# Mutating a minibinder against protein PH0010

The target is protein PH0010 from Pyrococcus horikoshii.

Target sequence: MVFKIKDEWGEFLVRLARRAIEEYLKTGKEIEPPKDTPPELWEKMGVFVTLNRYNVPPQTALRGCIGFPTPIYPLVEATIKAAIYSAVDDPRFPPVKLEEMDNLVVEVSVLTPPELIEGPPEERPRKIKVGRDGLIVEKGIYSGLLLPQVPVEWGWDEEEFLAETCWKAGLPPDCWLDEDTKVYKFTAEIFEEEYPRGPIKRKPLV

Starting minibinder: NRIRREIEEIRRKIRNAIMRLIELALEGKRDSEEYKRTYAEHLKLKGQLIVKLVELAVSRGYDKELLVKFAIEHPFYVESDFHSLMKR

The two are predicted to dock like this:
């Protein structure tokens, strides 16, 4: 793993995500990235923004979670967009109202740049680790992605993780055995408010 | 609860089907009748799993109409989109 988000950049992104949501709920407009945005945050990276209800059982906490797993936007812009979508455009939930924000914790998950897994296809399970890695599978026009927490939550081993990522892409479960199937691994760096509007902490992946 | 137990049983069968497909692929038997049958069984089990995950989500208060519309419009796989349901 070569790239790492500094703690101060993580704090910047979480504060930005909250501001983006609140300004959107007040005005209906998407904010622009601040002028003091660290230059590094203009790199294209994947991101997810999660809103959780505070002080409730974890199984009922989720309030919204939308992201851009593919690095199609600069990270600062992706964070603003993902934050707003998590608040008002998650199909699982009604839109957040401004007053609700006092009871929500904001979390930003930054996806590290994907690394192509090289070598014989049959060796791919040995080069990934459940509990550390997310996976991307690509073959022709088909692609699919699963986040690092998914195999942990489902109790998969590495072969199942590969198979399920193939299926997510719309491919047969064994397609990762093909040489023309590309498999990438990545991880996530997670930053979260300890309580609504509270200090930002780096959260362990697992 | 009963829905959770049914999901676990379906998932066990899915794992078995996946492992068999991998074995057959490694043996060069993707054209075999066993591979075709196992692939069809895997597809059937995935459909059953999605139905059960929607039932679980509805029991947790998620909007049924939106979930059903999402599942119809995204027929390949929505399992990871429901992963929060397994946190409890």
């Amino acid at each position: 793993m070569v790239f790492k988000i500094k703690d101060e950049w993580g704090e910047f992104l979480v504060r930005l995500a909250r501001r983006a949501i609140e300004e959107y709920l007040k005005t209906g407009k998407e904010i622009e990235p601040p002028k003091d945005t660290p230059p590094e945050l203009w790199e294209k990276m994947g991101v997810f923004v999660t809103l959780n209800r505070y002080n409730v059982p974890p199984q009922t906490a989720l309030r919204g979670c939308i992201g851009f797993p593919t690095p199609i936007y600069p990270l600062v812009e992706a964070t603003i967009k993902a934050a707003i979508y998590s608040a008002v455009d998650d199909p699982r939930f009604p839109p957040v109202k401004l007053e609700e924000m006092d009871n929500l914790v904001v979390e930003v998950s930054v996806l590290t740049p994907p690394e192509l897994i090289e070598g014989p296809p049959e060796e791919r399970p040995r080069k990934i680790k459940v509990g550390r890695d997310g996976l991307i599978v690509e073959k022709g026009i088909y692609s699919g992605l699963l986040l690092p927490q998914v195999p942990v939550e489902w109790g998969w081993d590495e072969e199942e993780f590969l198979a399920e990522t193939c299926w997510k892409a719309g491919l047969p479960p064994d397609c990762w055995l093909d040489e023309d199937t590309k498999v990438y691994k990545f991880t996530a760096e997670i930053f979260e408010e300890e309580y609504p509007r509270g200090p930002i902490k780096r959260k362990p992946l697992v | 609860n009963r829905i959770r137990r049914e999901i676990e049983e379906i998932r066990r069968k899915i794992r078995n089907a996946i492992m068999r497909l991998i074995e057959l692929a490694l043996e060069g038997k993707r054209d075999s009748e066993e591979y075709k049958r196992t692939y069809a069984e895997h597809l059937k089990l995935k459909g059953q799993l999605i139905v059960k995950l929607v039932e679980l989500a509805v029991s947790r208060g998620y909007d049924k109409e939106l979930l059903v519309k999402f599942a119809i419009e995204h027929p390949f796989y929505v399992e990871s989109d429901f992963h929060s349901l397994m946190k409890r």

All structures and binding effects described here come from computation, not from measurement.

## Candidate 1: I22Y/E79F

With I22Y/E79F, the starting design becomes far less likely to bind, by the model. Originally, binder Ile22 in helix 1 rests against target Trp176, while binder Glu79 in helix 4 lies on target Trp154, near the like charge of Glu164. Removing that repulsion looks attractive, but the mutant cannot be placed reliably on the target, so contacts cannot tell us which mutation does the harm. The starting design remains the current lead.

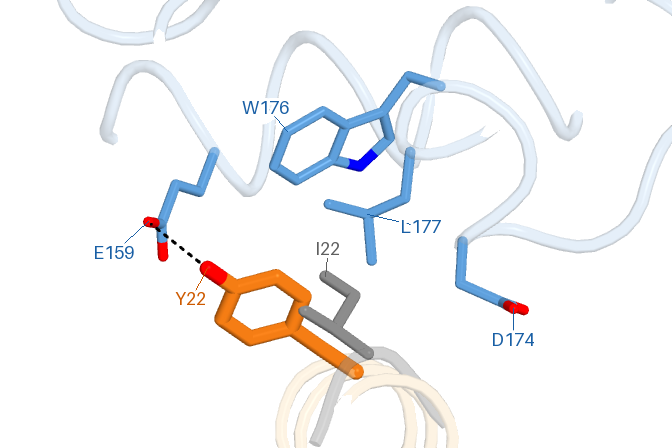
I22Y, with the old side chain in gray, the new one in orange, and target residues including Trp176 and Leu177 in blue. Dashes in these pictures mark polar contacts in a single prediction; the text follows the consensus of the predictions, so the two can differ.

## Candidate 2: Y35H

Y35H, in helix 2, is computed to be neutral. The tyrosine both leans on target Asp174 and hydrogen-bonds to it, whereas the smaller histidine keeps only the hydrogen bond, and the binder shifts. Either ring can donate a hydrogen bond to a carboxylate, which may explain the tolerance. The mutation is not kept.

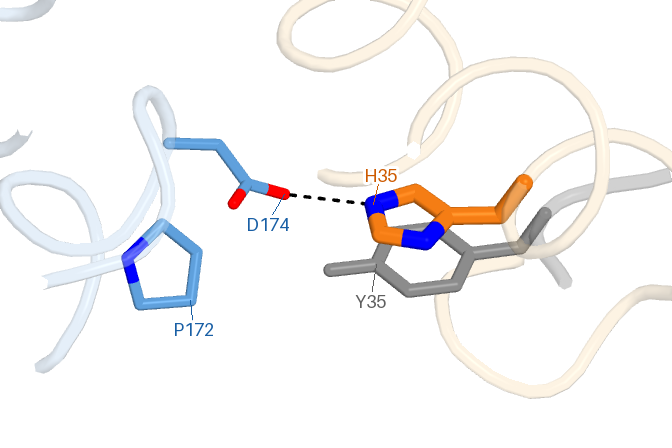
Y35H beside target Pro172 and Asp174.

## Candidate 3: L26F/F76W

Predicted binding hardly changes with L26F/F76W, and the current lead stays. Binder Phe26 retains the leucine's contact with target Leu177 and also reaches Glu122. In helix 4, binder Trp76 adds target Trp167 to the existing contact with Gly170. However, the binder shifts and its Ser80 loses a hydrogen bond to target Lys168, so gains and losses may cancel.

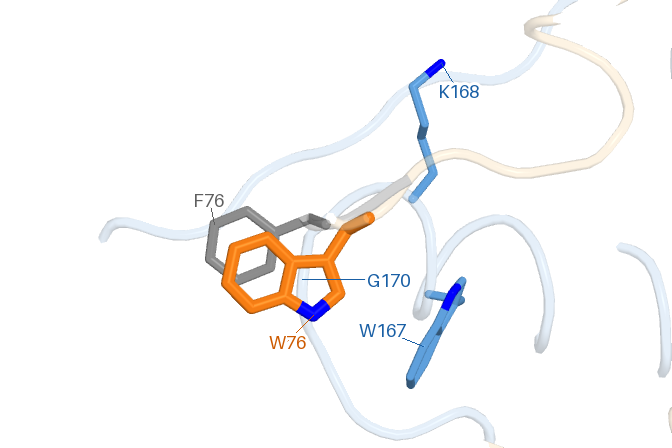
F76W among target Trp167, Lys168 and Gly170.

## Candidate 4: I18M/H42W

I18M/H42W is computed to be probably unfavorable and is dropped. Binder Ile18 sits against target Ala163 and Pro173, and methionine trades the proline for Glu160. Binder Trp42 meets target Trp167 and Pro173, as histidine did. Nearby, binder Met19 loses touch with target Glu159 and Glu160, suggesting that the pair disturbs the fit of helix 1.

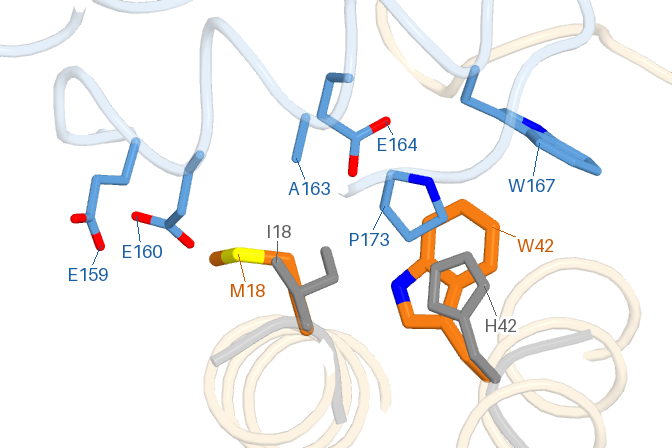
I18M and H42W near target Glu160, Ala163, Trp167 and Pro173.

## Candidate 5: R30L/H83L

By the model, R30L/H83L is much less likely to bind. In the current lead, the binder's loop residue Arg30 forms salt bridges with target Asp174 and Asp178 and hydrogen-bonds to the Asp174 backbone. Binder His83 only grazes target Gln149, Glu153 and Trp154. No dependable complex emerges for the mutant, which is discarded. Leucine cannot replace the arginine's polar bonds, a plausible cause, though neither mutation is tested alone.

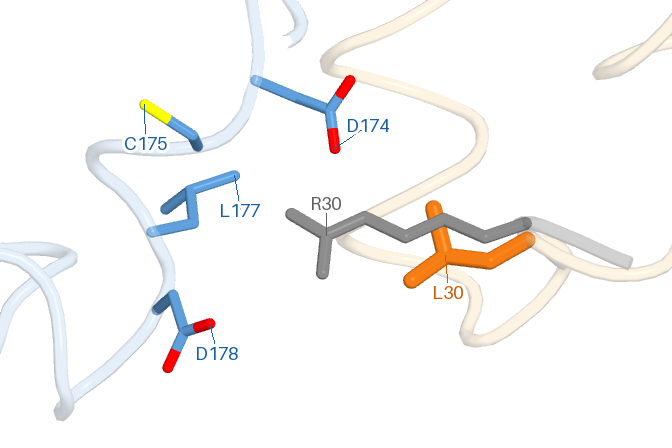
R30L facing target Asp174, Leu177 and Asp178.

## Candidate 6: L26K/K46L/F76Q

The triple mutant L26K/K46L/F76Q is predicted to bind far more weakly and is set aside. Binder Lys26 keeps target Leu177 and adds a salt bridge to Glu159, while binder Gln76 exchanges contact with target Gly170 for a hydrogen bond to the Trp167 backbone. Binder Leu46 still touches target Trp167 but gives up the lysine's salt bridge to Glu164.

The binder also moves, breaking the bonds from its Arg11 and Arg15 to target Trp154 and Asp157, respectively. Losing the positive charge at position 46 may contribute, but the mutations are not separated.

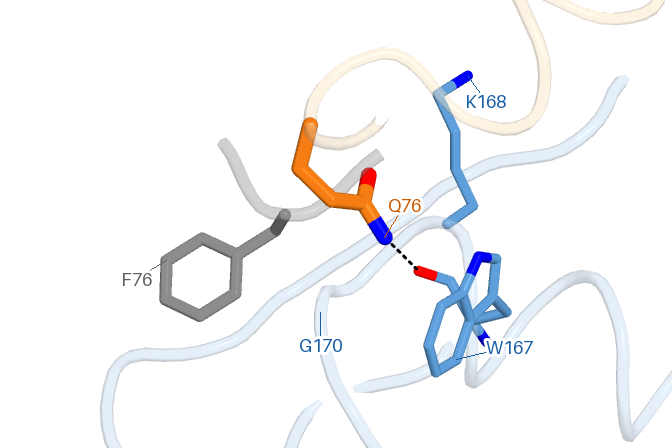
F76Q beside target Trp167, Lys168 and Gly170.

## Candidate 7: R11F

R11F is expected, with some doubt, to give a weaker binder. In helix 1, binder Arg11 lies along target Trp154 and hydrogen-bonds to its backbone. Phenylalanine has no side-chain donor and settles against target Trp156 instead, while binder Arg15 loses its salt bridge to target Asp157. The site may prefer a long chain with a polar tip, and the current lead is retained.

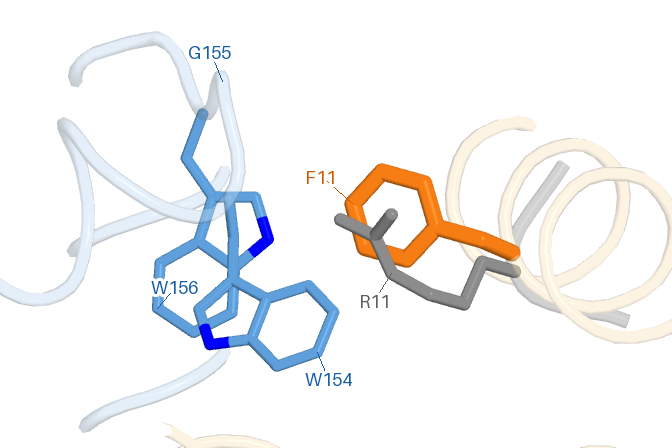
R11F next to target Trp154, Gly155 and Trp156.

## Candidate 8: K87R

The K87R mutant is predicted to bind more tightly. Near the binder's C terminus, Lys87 simply rests against target Glu153. Arginine keeps that contact, forms a salt bridge there, and also touches target Pro58 and hydrogen-bonds to its backbone. Its longer reach and broad guanidinium group probably let it engage both sites at once. This candidate becomes the current lead.

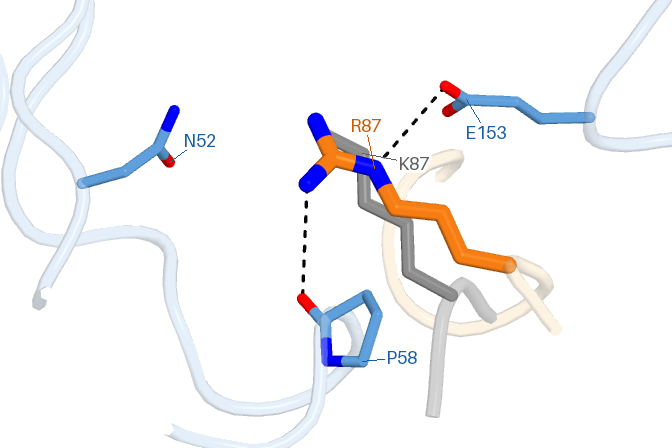
K87R with target Asn52, Pro58 and Glu153.

## Candidate 9: L21F/I22Y

Adding L21F/I22Y leaves the design about as likely to bind, by the model, so the pair is not adopted. Binder Phe21 keeps target Pro173 and gains Asp174, while binder Tyr22 keeps target Trp176 and trades Asp174 for Leu177. This part of helix 1 seems to have room for rings without profiting from them. The tolerance of I22Y here points to E79F as the likelier problem in candidate 1.

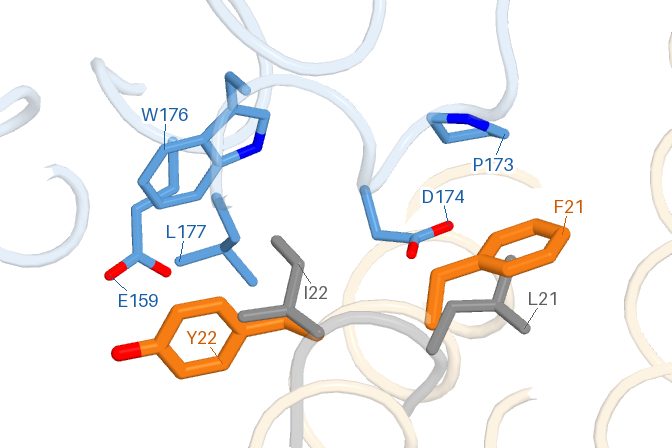
L21F and I22Y along target Pro173, Asp174, Trp176 and Leu177.

## Candidate 10: H42Y/K46R/Y77S

The computed effect of H42Y/K46R/Y77S is negligible, and the current lead stands. Each new side chain inherits its predecessor's partners. Binder Tyr42 meets target Trp167 and Pro173, and binder Ser77 touches target Lys168. Binder Arg46 lies against target Trp167 and preserves the salt bridge to Glu164, consistent with either positive residue serving here.

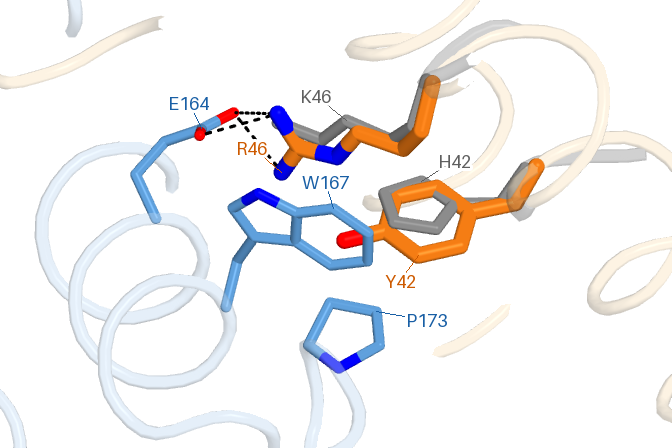
H42Y and K46R near target Glu164, Trp167 and Pro173.

## Candidate 11: R11K/Y77S

R11K/Y77S is expected to be a stronger binder and becomes the current lead, with K87R retained. Like arginine, binder Lys11 runs along target Trp154 and donates the backbone hydrogen bond that phenylalanine could not. Binder Ser77 touches target Lys168, as the tyrosine did. These unchanged contacts do not explain the gain. Y77S also appeared in the neutral candidate 10, but in different company, so neither mutation can take sole credit.

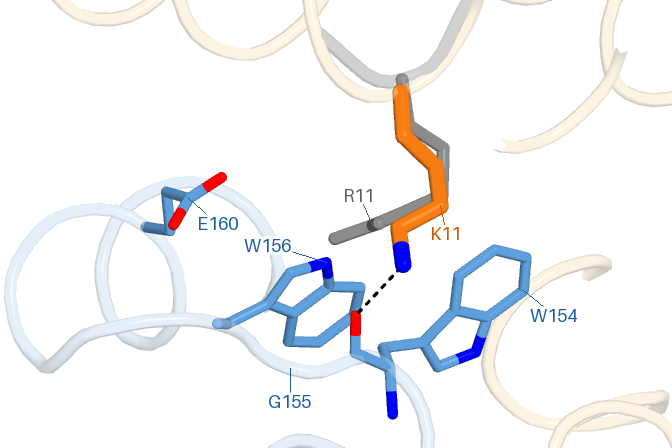
R11K with target Trp154, Gly155, Trp156 and Glu160.

## Candidate 12: M19H/F76W

With M19H/F76W, predicted affinity stays about level, and neither mutation is kept. Binder Met19 touches target Glu159 and Glu160, whereas histidine keeps Glu159 and hydrogen-bonds to Asp157. Binder Arg15 meanwhile loses its salt bridge to that same aspartate, so one interaction may simply replace another. Binder Trp76 covers target Trp167 and Gly170, both of which phenylalanine already reaches in the current lead.

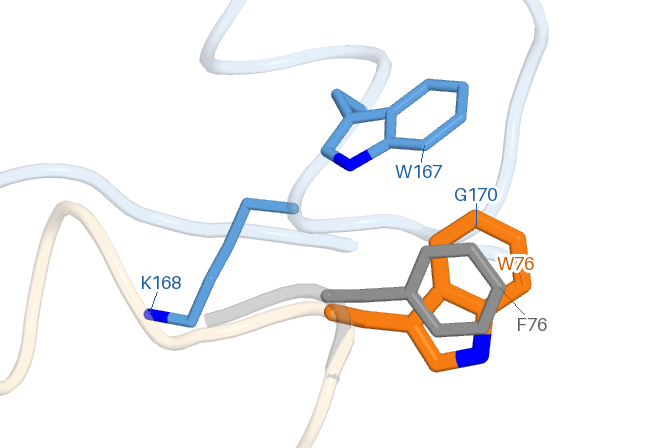
F76W alongside target Trp167, Lys168 and Gly170.

## Candidate 13: F76Q

On its own, F76Q is computed to be neither favorable nor unfavorable, leaving the current lead in place. Binder Gln76 stays against target Trp167 and touches Lys168 instead of Gly170. An aromatic ring therefore appears dispensable here, and F76Q alone is unlikely to account for the large loss in candidate 6.

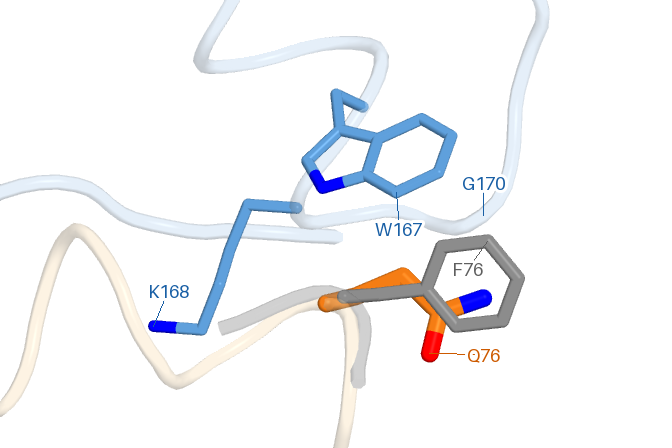
F76Q near target Trp167, Lys168 and Gly170.

## Candidate 14: H42Y/F76Q/S84F

Tighter binding is predicted for H42Y/F76Q/S84F, and all three mutations join the current lead. Binder Tyr42 retains the histidine's contacts with target Trp167 and Pro173. Binder Gln76 again trades target Gly170 for Lys168, and now uses its own backbone to hydrogen-bond to Trp167. Where binder Ser84 only skimmed the surface, phenylalanine makes a hydrophobic contact with target Leu62.

Elsewhere, binder Tyr62 gains hydrogen bonds to the backbone of target Thr60 and Leu62. Since F76Q was neutral alone, the benefit presumably needs H42Y, S84F or the combination.

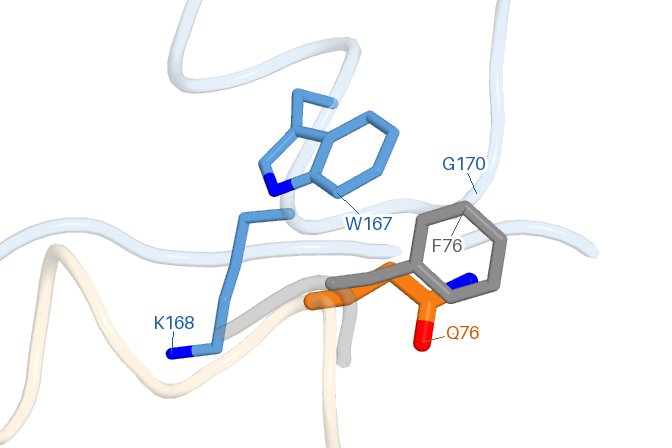
F76Q with target Trp167, Lys168 and Gly170.

## Candidate 15: M19K/F84P

M19K/F84P is expected to bind about as well as the current lead and is not carried forward. Despite their opposite charges, binder Lys19 makes less contact with target Glu159 than methionine did. Binder Pro84 still meets target Leu62. Proline often disrupts helices, but it seems tolerated near the end of helix 4, suggesting that this contact does not require phenylalanine.

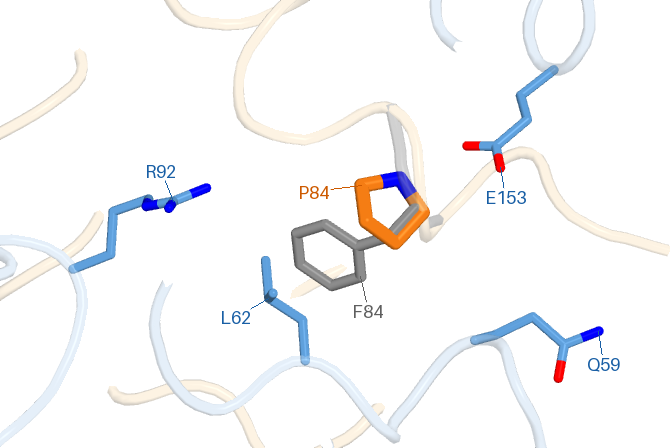
F84P among target Gln59, Leu62, Arg92 and Glu153.

## Candidate 16: I7M

I7M makes no appreciable difference to predicted binding. Early in helix 1, binder Ile7 touches target Trp154, whereas the more flexible methionine finds no lasting partner. Other binder residues also surround that tryptophan, which may make this contact expendable. The current lead keeps its isoleucine.

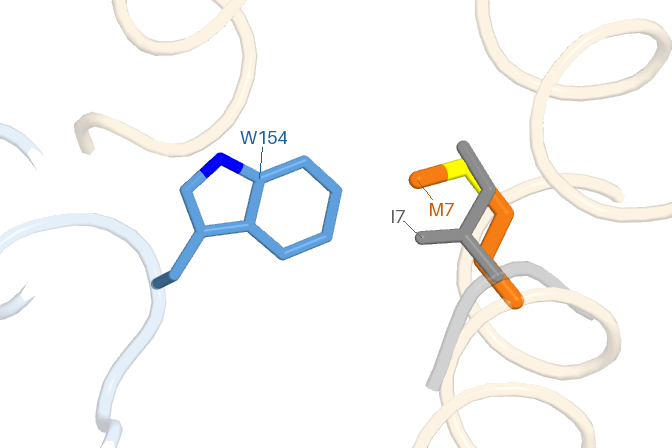
I7M near target Trp154.

## Candidate 17: M19K/K46R/F84H

The model finds M19K/K46R/F84H about as likely to bind as the current lead, which stays. Binder Lys19 again only brushes target Glu159. Binder Arg46 maintains the lysine's contacts with target Glu164 and Trp167, and binder His84 replaces phenylalanine against target Leu62. Binder Lys11 swaps its hydrogen bond to target Trp154 for a salt bridge with Glu164, perhaps an even exchange.

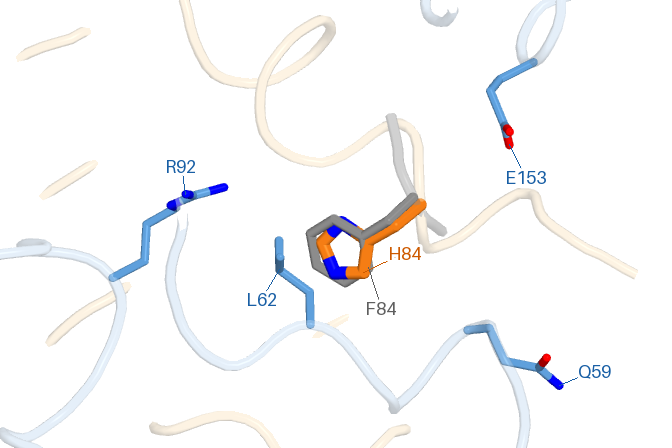
F84H with target Gln59, Leu62, Arg92 and Glu153.

## Candidate 18: R60S

R60S comes out as neutral in the computation and is not retained. At the end of helix 2, binder Arg60 lies against target Gln59 and Thr60, while the short serine scarcely reaches Thr60. The arginine forms no salt bridge or hydrogen bond with the target, which may be why shortening it costs so little.

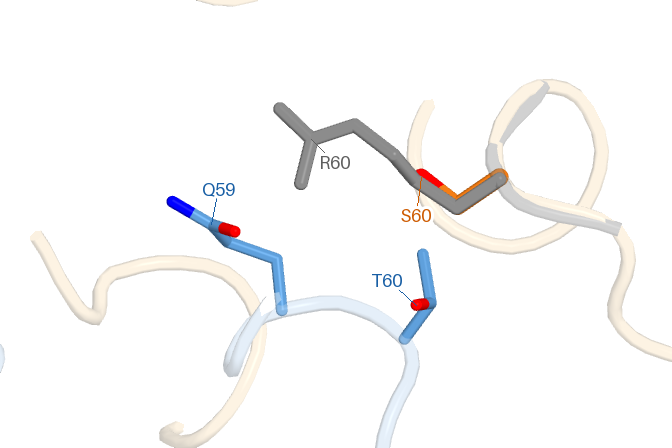
R60S beside target Gln59 and Thr60.

## Candidate 19: I14K/F82Q

I14K/F82Q is computed to be strongly unfavorable and is rejected. Binder Ile14 hardly reaches target Glu164, and lysine creates a salt bridge there. Binder Phe82 rests against target Arg92, but glutamine contacts Trp154 instead. Binder Arg60 and Tyr62 also lose interactions with target Thr60, and binder Leu66 leaves target Pro94. Replacing hydrophobic residues with polar ones may disturb the packing of the binder's helices, although neither mutation is isolated. A new salt bridge does not guarantee a predicted gain.

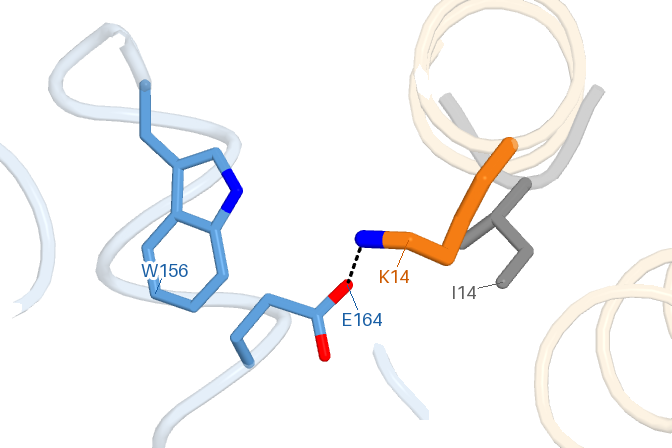
I14K near target Trp156 and Glu164.

## The resulting design: R11K/H42Y/F76Q/Y77S/S84F/K87R

Candidate 14 is the best overall and is predicted to bind far more tightly than the starting design.

Its sequence: NRIRREIEEIKRKIRNAIMRLIELALEGKRDSEEYKRTYAEYLKLKGQLIVKLVELAVSRGYDKELLVKFAIEHPQSVESDFHFLMRR

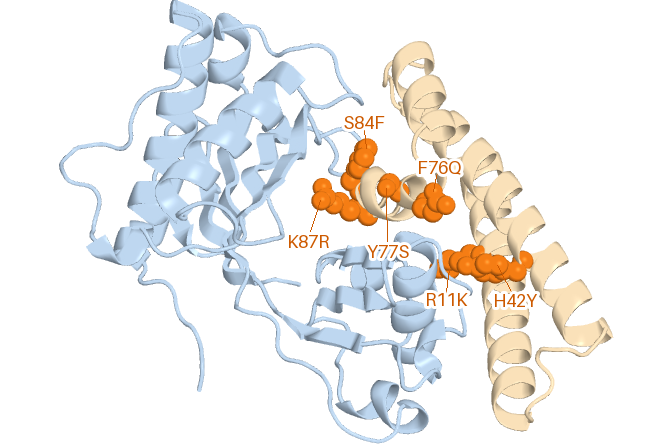
The whole complex, with the target in pale blue, the binder in pale orange, and side chains that differ from the start as orange spheres.

## What PH0010 wants from a binder

The predictions favor a binder that covers the target's exposed tryptophans and offers positive charges to the acidic residues around them. Binder Lys11, Leu49, Leu53, Glu79 and Met86 surround target Trp154, binder Tyr42, Lys46 and Gln76 meet target Trp167, and binder Ile22 covers target Trp176. Salt bridges run from binder Arg15 to target Asp157 and Glu160, from binder Arg30 to target Asp174 and Asp178, and from binder Lys46 to target Glu164. Binder Tyr62, Leu66, Phe70 and Phe82 extend the interface onto the target's loops around Thr60 and Arg92.

On the binder, the clearest computed preference is for arginine at position 87, the only gain traced to a single mutation. Position 11 appears to suit a long hydrogen-bond donor, with lysine in the best design, and position 46 accepts lysine or arginine. Tyrosine or histidine serves at positions 35 and 42, and a small serine suffices at 77. Positions 7, 19, 60, 76 and 84 are permissive.

The predictions argue against combinations that remove the positive charge at binder position 30 or 46, put phenylalanine at 79, or make 14 and 82 polar, although each warning rests on mutations made together. With less certainty, they disfavor phenylalanine at 11 and the I18M/H42W pair. Larger rings at 21, 22, 26 and 76 bring no computed advantage in the combinations tried, so the predictions favor preserving the charged anchors and hydrophobic fit over simply adding bulk.